Student: The binder covers a surface of the Cystobacterineae nucleoside diphosphate kinase regulator where helices, strands and loops form a hydrophobic patch with polar edges.

The target is: MTTPNRILVTTENLERLSHLVEKLGNGRYADQVAQLEVELARAEVVPSSELPPDVVTMNSRVLFEVEGTGERRIVTLSWPNEANLDPSRVSVLAPVGIALLGLRPGDVFEYAVPGDHRRRLKVLQVIYQPESESRPTPPQAA

The starting minibinder is: SSKSGLPKTEKEYMKFLEKFMKDFKELEKKRDPGDKEEMEELKILQMFIVQNYNMFKLLFPPNQ

In silico complex, binder last:
Amino acid sequence: MTTPNRILVTTENLERLSHLVEKLGNGRYADQVAQLEVELARAEVVPSSELPPDVVTMNSRVLFEVEGTGERRIVTLSWPNEANLDPSRVSVLAPVGIALLGLRPGDVFEYAVPGDHRRRLKVLQVIYQPESESRPTPPQAA
Amino acid sequence: SSKSGLPKTEKEYMKFLEKFMKDFKELEKKRDPGDKEEMEELKILQMFIVQNYNMFKLLFPPNQ
Repeated sequence: MTTPNRILVTTENLERLSHLVEKLGNGRYADQVAQLEVELARAEVVPSSELPPDVVTMNSRVLFEVEGTGERRIVTLSWPNEANLDPSRVSVLAPVGIALLGLRPGDVFEYAVPGDHRRRLKVLQVIYQPESESRPTPPQAA
Repeated sequence: SSKSGLPKTEKEYMKFLEKFMKDFKELEKKRDPGDKEEMEELKILQMFIVQNYNMFKLLFPPNQ
């Protein structure tokens, strides 16, 4: 099954991601930057105040599950220079980081395992989203 | 949803890791300890490799 045709990215993050792409496009991260650029080219840009709270964005804390093992992890999607010693951080330039950007609960990243089988990394929850923390949360969604 | 062009197999992910590990070894050999920018780049690269290796083990766990 297909990916979302486009992901949501805030205006601020698009500007920072575009700068990162330009800065690192001719170095050791060129392939990762090229893949990130493909994702950004199809992104729908929204103001930070309008980002749905369940979209994975920069510095989001994300709960996901690995199909096959059922193992769950919480990671923070990080800028490359902010991926310090914290083992729960994943750089946006990493394969899983690029894959997570813009996903929502229920979305999957598929990968192949030996024997012509597919496994999925499934987003379960966006535990923390910086854009949501800067806005009043409605008491009830409807 | 899967994104095109990302390493999606164990072999592709290992090649990705090996590339960066090679880059790290080369930079470490040639580093100037007095060059703060180069030392910071080395730290970022090391953390990138470690975090990606931890993710690799999660996605492609060894047989026992």

Tutor: Every structure and binding verdict here comes from computation rather than experiment. Each trial mutates the best binder so far, called the reference.

Student: Binder S2 grazes target T3, and M47 rests on target N84 and L85. What happens to binding with S2N+M47I?

Tutor: Predicted binding improves, making this the reference. N2 hydrogen-bonds to target E110's backbone, and branched I47 also reaches target A83. Either could contribute.

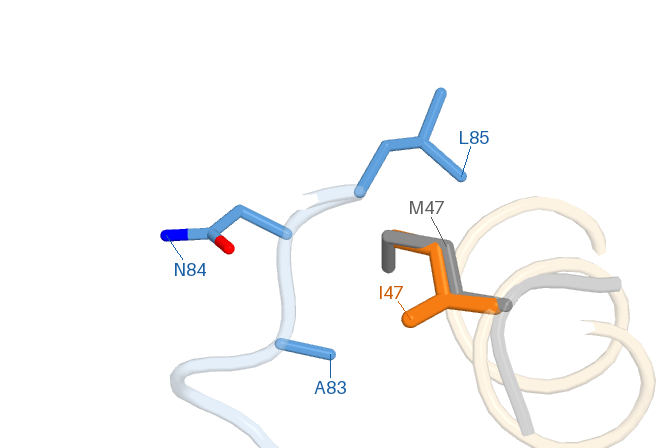
M47I beside target A83, N84 and L85, with the old side chain gray, the new orange and target residues blue. Throughout, dashed lines are the polar contacts of just the one model drawn; some don't hold up in repeat predictions, and the text doesn't count them.

Student: Those contacts are in place, and binder S4 brushes target Q35. Will the target be bound less tightly after N2I+S4E+I47A?

Tutor: No, about equally tightly in the model, so the reference stays. I2 trades the hydrogen bond for packing against target V108 and E110, while A47 loses target L85. New bonds elsewhere may compensate.

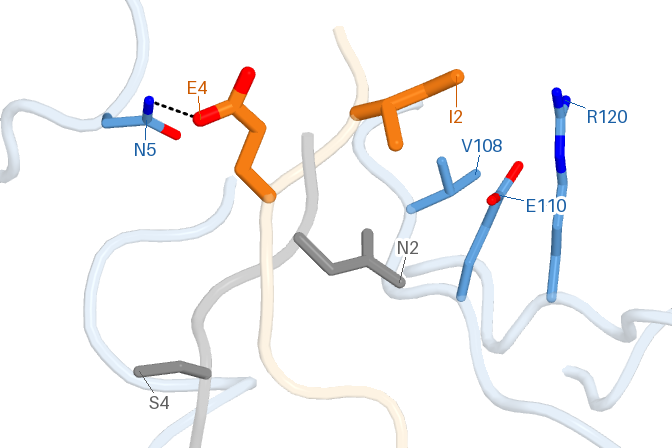
N2I+S4E near target V108 and E110, with the old binder overlaid on the new pose.

Student: Binder K3 bonds to the target backbone at I98, A99 and L101, and K19 does so at R28. N54 skims target P87. Tell me plainly whether K3R+K19R+N54D helps or harms.

Tutor: Neither, really, by prediction, so it is not kept. R3 retains two backbone bonds and forms a salt bridge with target E39, while R19 pairs with target D31. Arginine seems a fair substitute for lysine here.

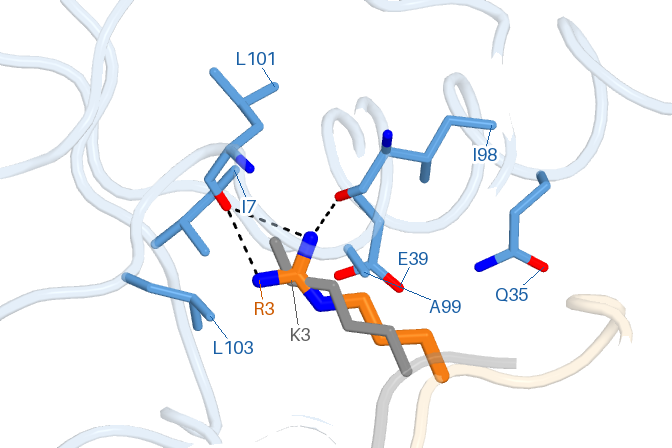
K3R among target E39, I98, A99 and L101.

Student: Binder F20 lies against target R28, Y29 and Q32, while S4 and N54 make only glancing contact. Say whether S4A+F20H+N54R hurts or helps.

Tutor: It helps predicted binding and becomes the reference. H20 keeps only target Y29, but binder L45 gains target Y29, and L59 gains target V66 and R119. The helices may settle better, though no single mutation can take credit.

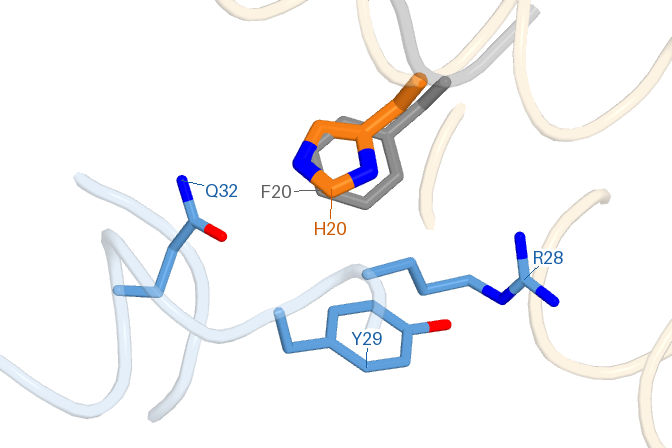
F20H beside target R28, Y29 and Q32.

Student: Binder T9 grazes target A112, and L45 covers target R28 and Y29. What happens with T9S+L45A?

Tutor: Predicted binding deteriorates sharply. S9 sits much as before, but A45 hardly reaches target Y29, suggesting that alanine leaves a gap.

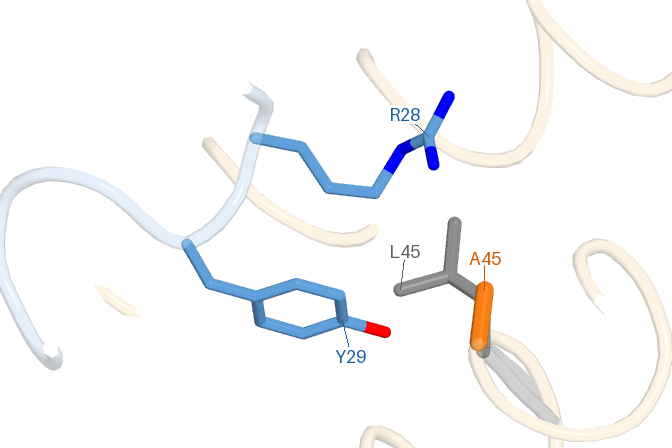
L45A beside target R28 and Y29.

Student: Binder Q51 bonds to target R89's backbone, R54 brushes target P87, and Q64 bonds to target R119. Is binding looser after Q51E+R54P+Q64E?

Tutor: Yes, it is predicted to be far looser, with no reliable placement of the binder. Proline may disrupt the second helix, but there are no contacts to confirm that.

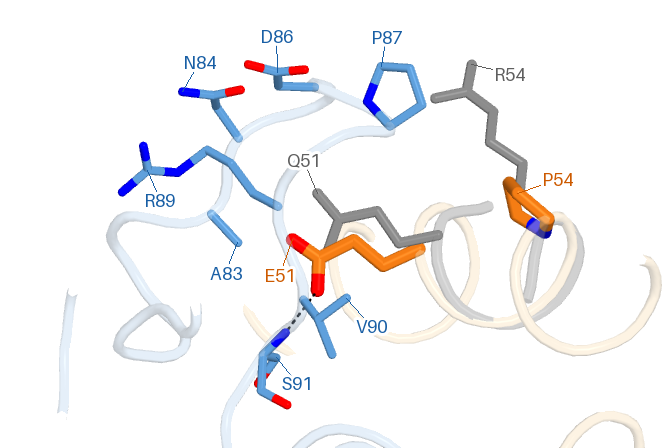
Q51E+R54P near target N84, D86, P87 and R89.

Student: Binder K3 has its three backbone bonds, and F16 touches target Q32 and P95. Does K3V+F16M help or harm?

Tutor: It harms modelled binding. V3 lies against target E110 without those bonds, and M16 keeps only target P95. Valine's side chain cannot donate hydrogen bonds, which probably matters.

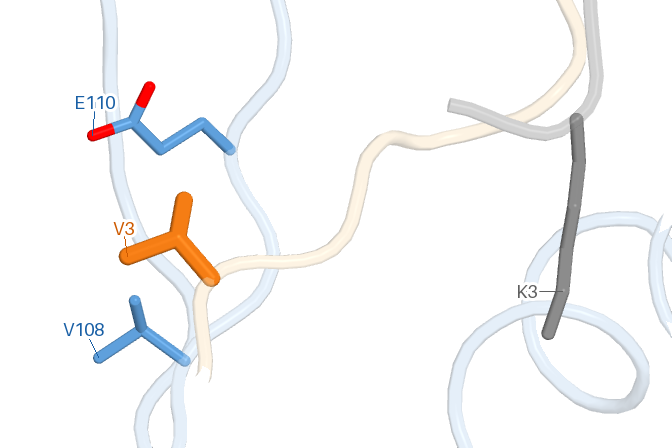
K3V near target V108 and E110, with the old binder overlaid on the new pose.

Student: Binder S1 touches target N5, T9 skims target A112, E41 pairs with target R28, and L59 nestles against target V66 and Y111. Say whether S1N+T9F+E41Y+L59W hurts or helps.

Tutor: It hurts badly in the prediction, and no trustworthy complex emerges. All four side chains grow, so crowding is plausible, but the cause is unresolved.

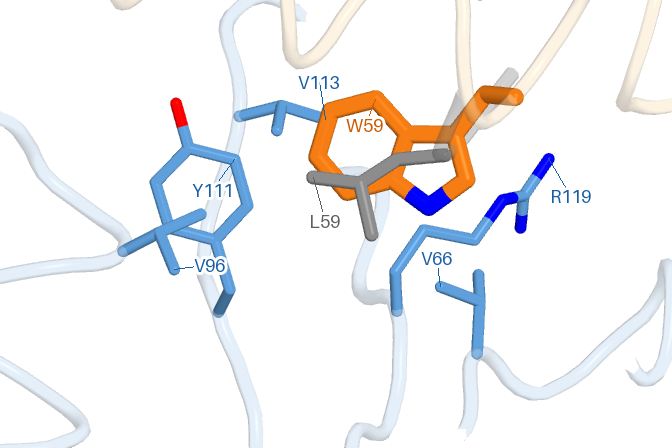
L59W among target V66, Y111 and R119.

Student: Binder T9 and F16 sit as before, I47 now grazes target A83 and N84, and N52 contacts target A94. What happens with T9S+F16M+I47A+N52T?

Tutor: Binding is expected to deteriorate. T52 only brushes target A94 and P95, and binder K8 loses its backbone bond to target A112. M16 keeps both partners, yet both F16M variants fall behind, hinting that a ring fits better.

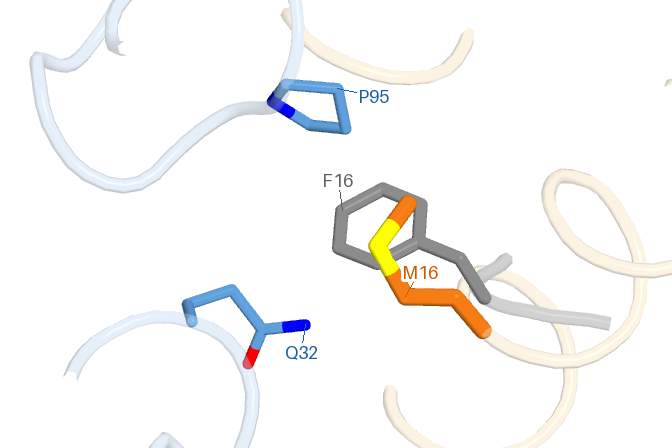
F16M beside target Q32 and P95.

Student: Binder I44 skims target Y29, P80 and N81, R54 skims target P87, and M55 presses on target V90 and V96. Will binding weaken after I44V+R54S+M55S?

Tutor: Yes, greatly, in the model. S54 bonds to target R73, but S55 keeps only target V96. Small, polar serine probably fills this hydrophobic spot poorly.

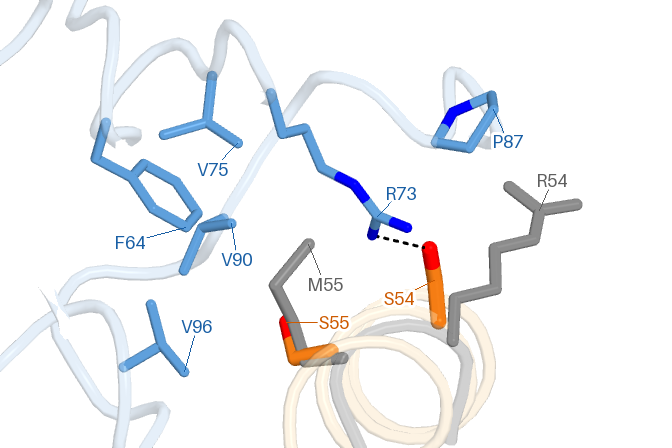
M55S+R54S near target F64, R73, V90 and V96.

Student: Binder R54 has that light contact, and F60 leans on target Y111. Tell me plainly whether R54K+F60H helps or harms.

Tutor: It harms predicted binding severely, leaving no dependable bound arrangement. Histidine may be too polar beside target Y111, though losing the arginine could also matter.

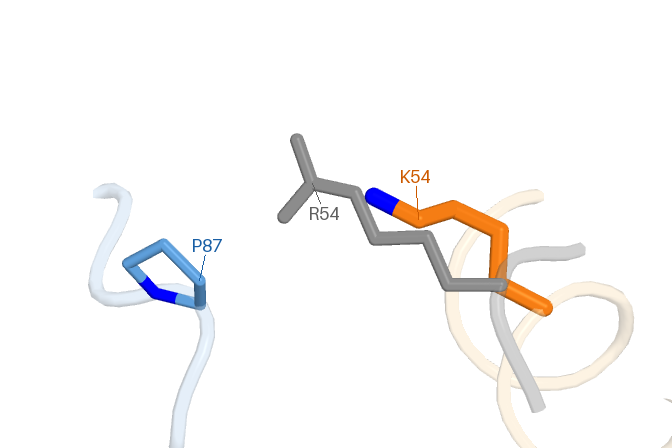
R54K near target P87, with the variant overlaid on the earlier design's pose.

Student: Binder K3 still grips the target backbone, E41 pairs with target R28, and N52 touches target A94. Does K3H+E41Y+N52Q hurt or help?

Tutor: It hurts computed binding greatly. Y41 lies against target R28 and Y29, and Q52 keeps its partner, but H3 makes none of lysine's backbone bonds. As with valine, that loss is a likely cause.

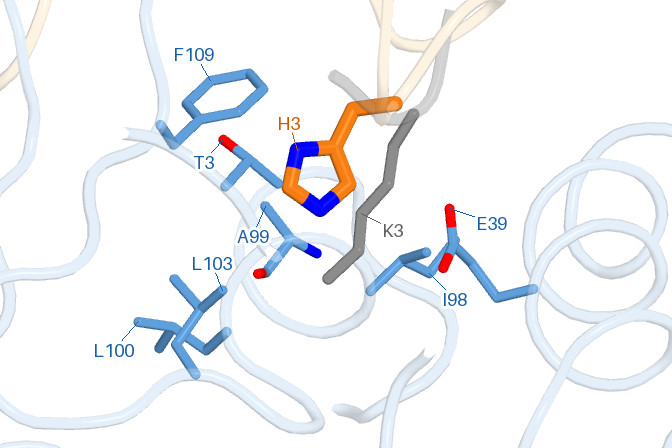
K3H among target T3, A99 and F109.

Student: Binder A4 grazes target Q35, L45 covers target R28 and Y29, and K43 and N63 have no lasting contacts. What happens with A4E+K43R+L45H+N63G?

Tutor: Predicted binding improves, and this becomes the reference. H45 preserves the packing, R43 brushes target A83, and binder Q51 and R54 gain bonds to the target backbone at N84 and L85. These may outweigh binder E41's lost salt bridge.

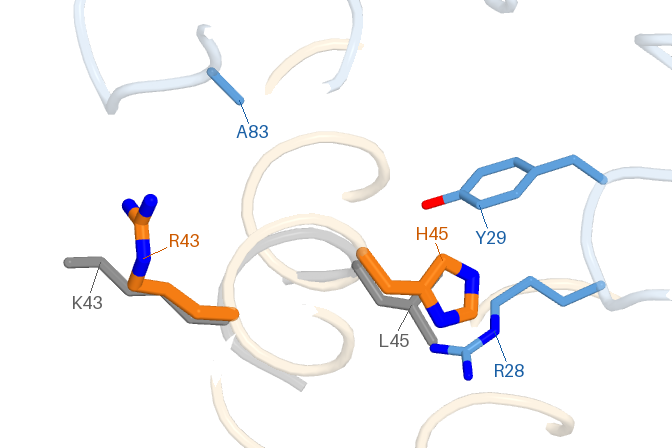
L45H+K43R near target R28, Y29 and A83.

Student: Binder P7 rests on target P95, with R43 near target A83. Will the target be held less tightly after P7Y+R43L?

Tutor: Yes, far less tightly, by prediction. Y7 still meets target P95, but binder L6 loses target I98, A99 and F109. Rigid proline may hold that loop in shape.

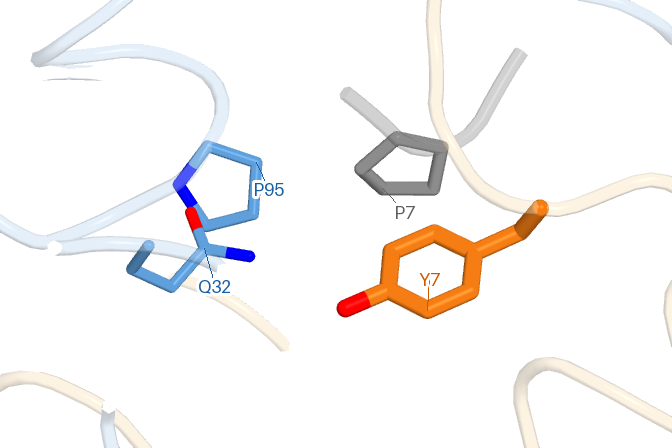
P7Y beside target Q32 and P95.

Student: Binder P7 and Y13 both touch target P95. Does P7L+Y13W help or harm?

Tutor: It harms modelled binding. Both new residues reach target V96, and L7 adds target A99, F109 and Y111. However, binder L6 and K8 lose contacts, again suggesting that proline positions its neighbours.

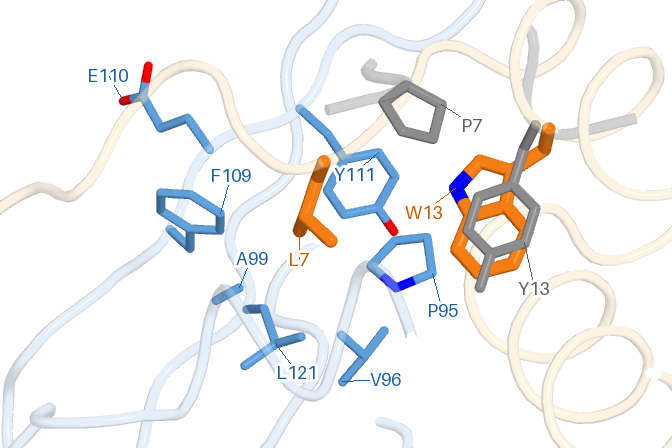
P7L+Y13W near target P95, V96 and F109, with the old binder overlaid on the new pose.

Student: Binder K8 contacts target F109 and bonds backbone to backbone with target A112, while H45 covers target R28 and Y29. Say whether K8M+H45N hurts or helps.

Tutor: It hurts predicted binding badly. M8 only grazes the target, and N45 swaps packing for a hydrogen bond to target Y29. Like alanine, asparagine may offer too little surface, though the two mutations cannot be separated.

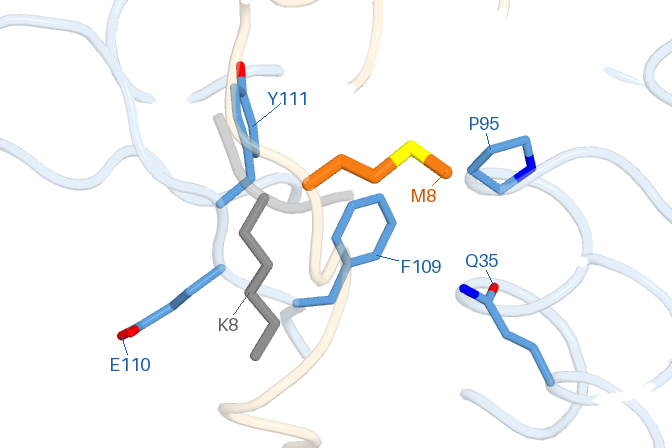
K8M near target P95, F109 and Y111.

Student: Which design is best overall?

Tutor: The one carrying S2N+S4E+F20H+K43R+L45H+M47I+N54R+N63G, which is predicted to bind far better than the start, with a confidently modelled interface.

Its sequence is: SNKEGLPKTEKEYMKFLEKHMKDFKELEKKRDPGDKEEMEELRIHQIFIVQNYRMFKLLFPPGQ

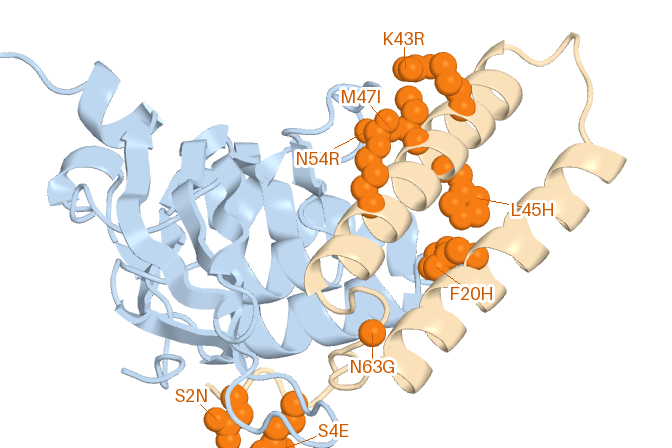
The final complex, with the target pale blue, the binder pale orange and side chains changed from the start as orange spheres.

Student: What does this target want from a binder?

Tutor: The mutations come in groups, so these preferences are inferred. In the binder's opening loop, the predictions favor a long, positive hydrogen-bond donor at 3 and proline at 7, with L6 and K8 seated against target F109.

Along the helices, they favor an aromatic ring at 16 beside target P95, and leucine or histidine at 45 against target R28 and Y29. Binder Q51 and R54 supply hydrogen bonds to the target backbone between N84 and R89. Hydrophobic F48, M55, L58, L59 and F60 cover the target patch around F64, V66, L93, V96 and Y111, although positions 48 and 58 are untested.

The predictions disfavor small side chains at 45 and 55, proline within the second helix, and extra contacts gained by unseating the opening loop.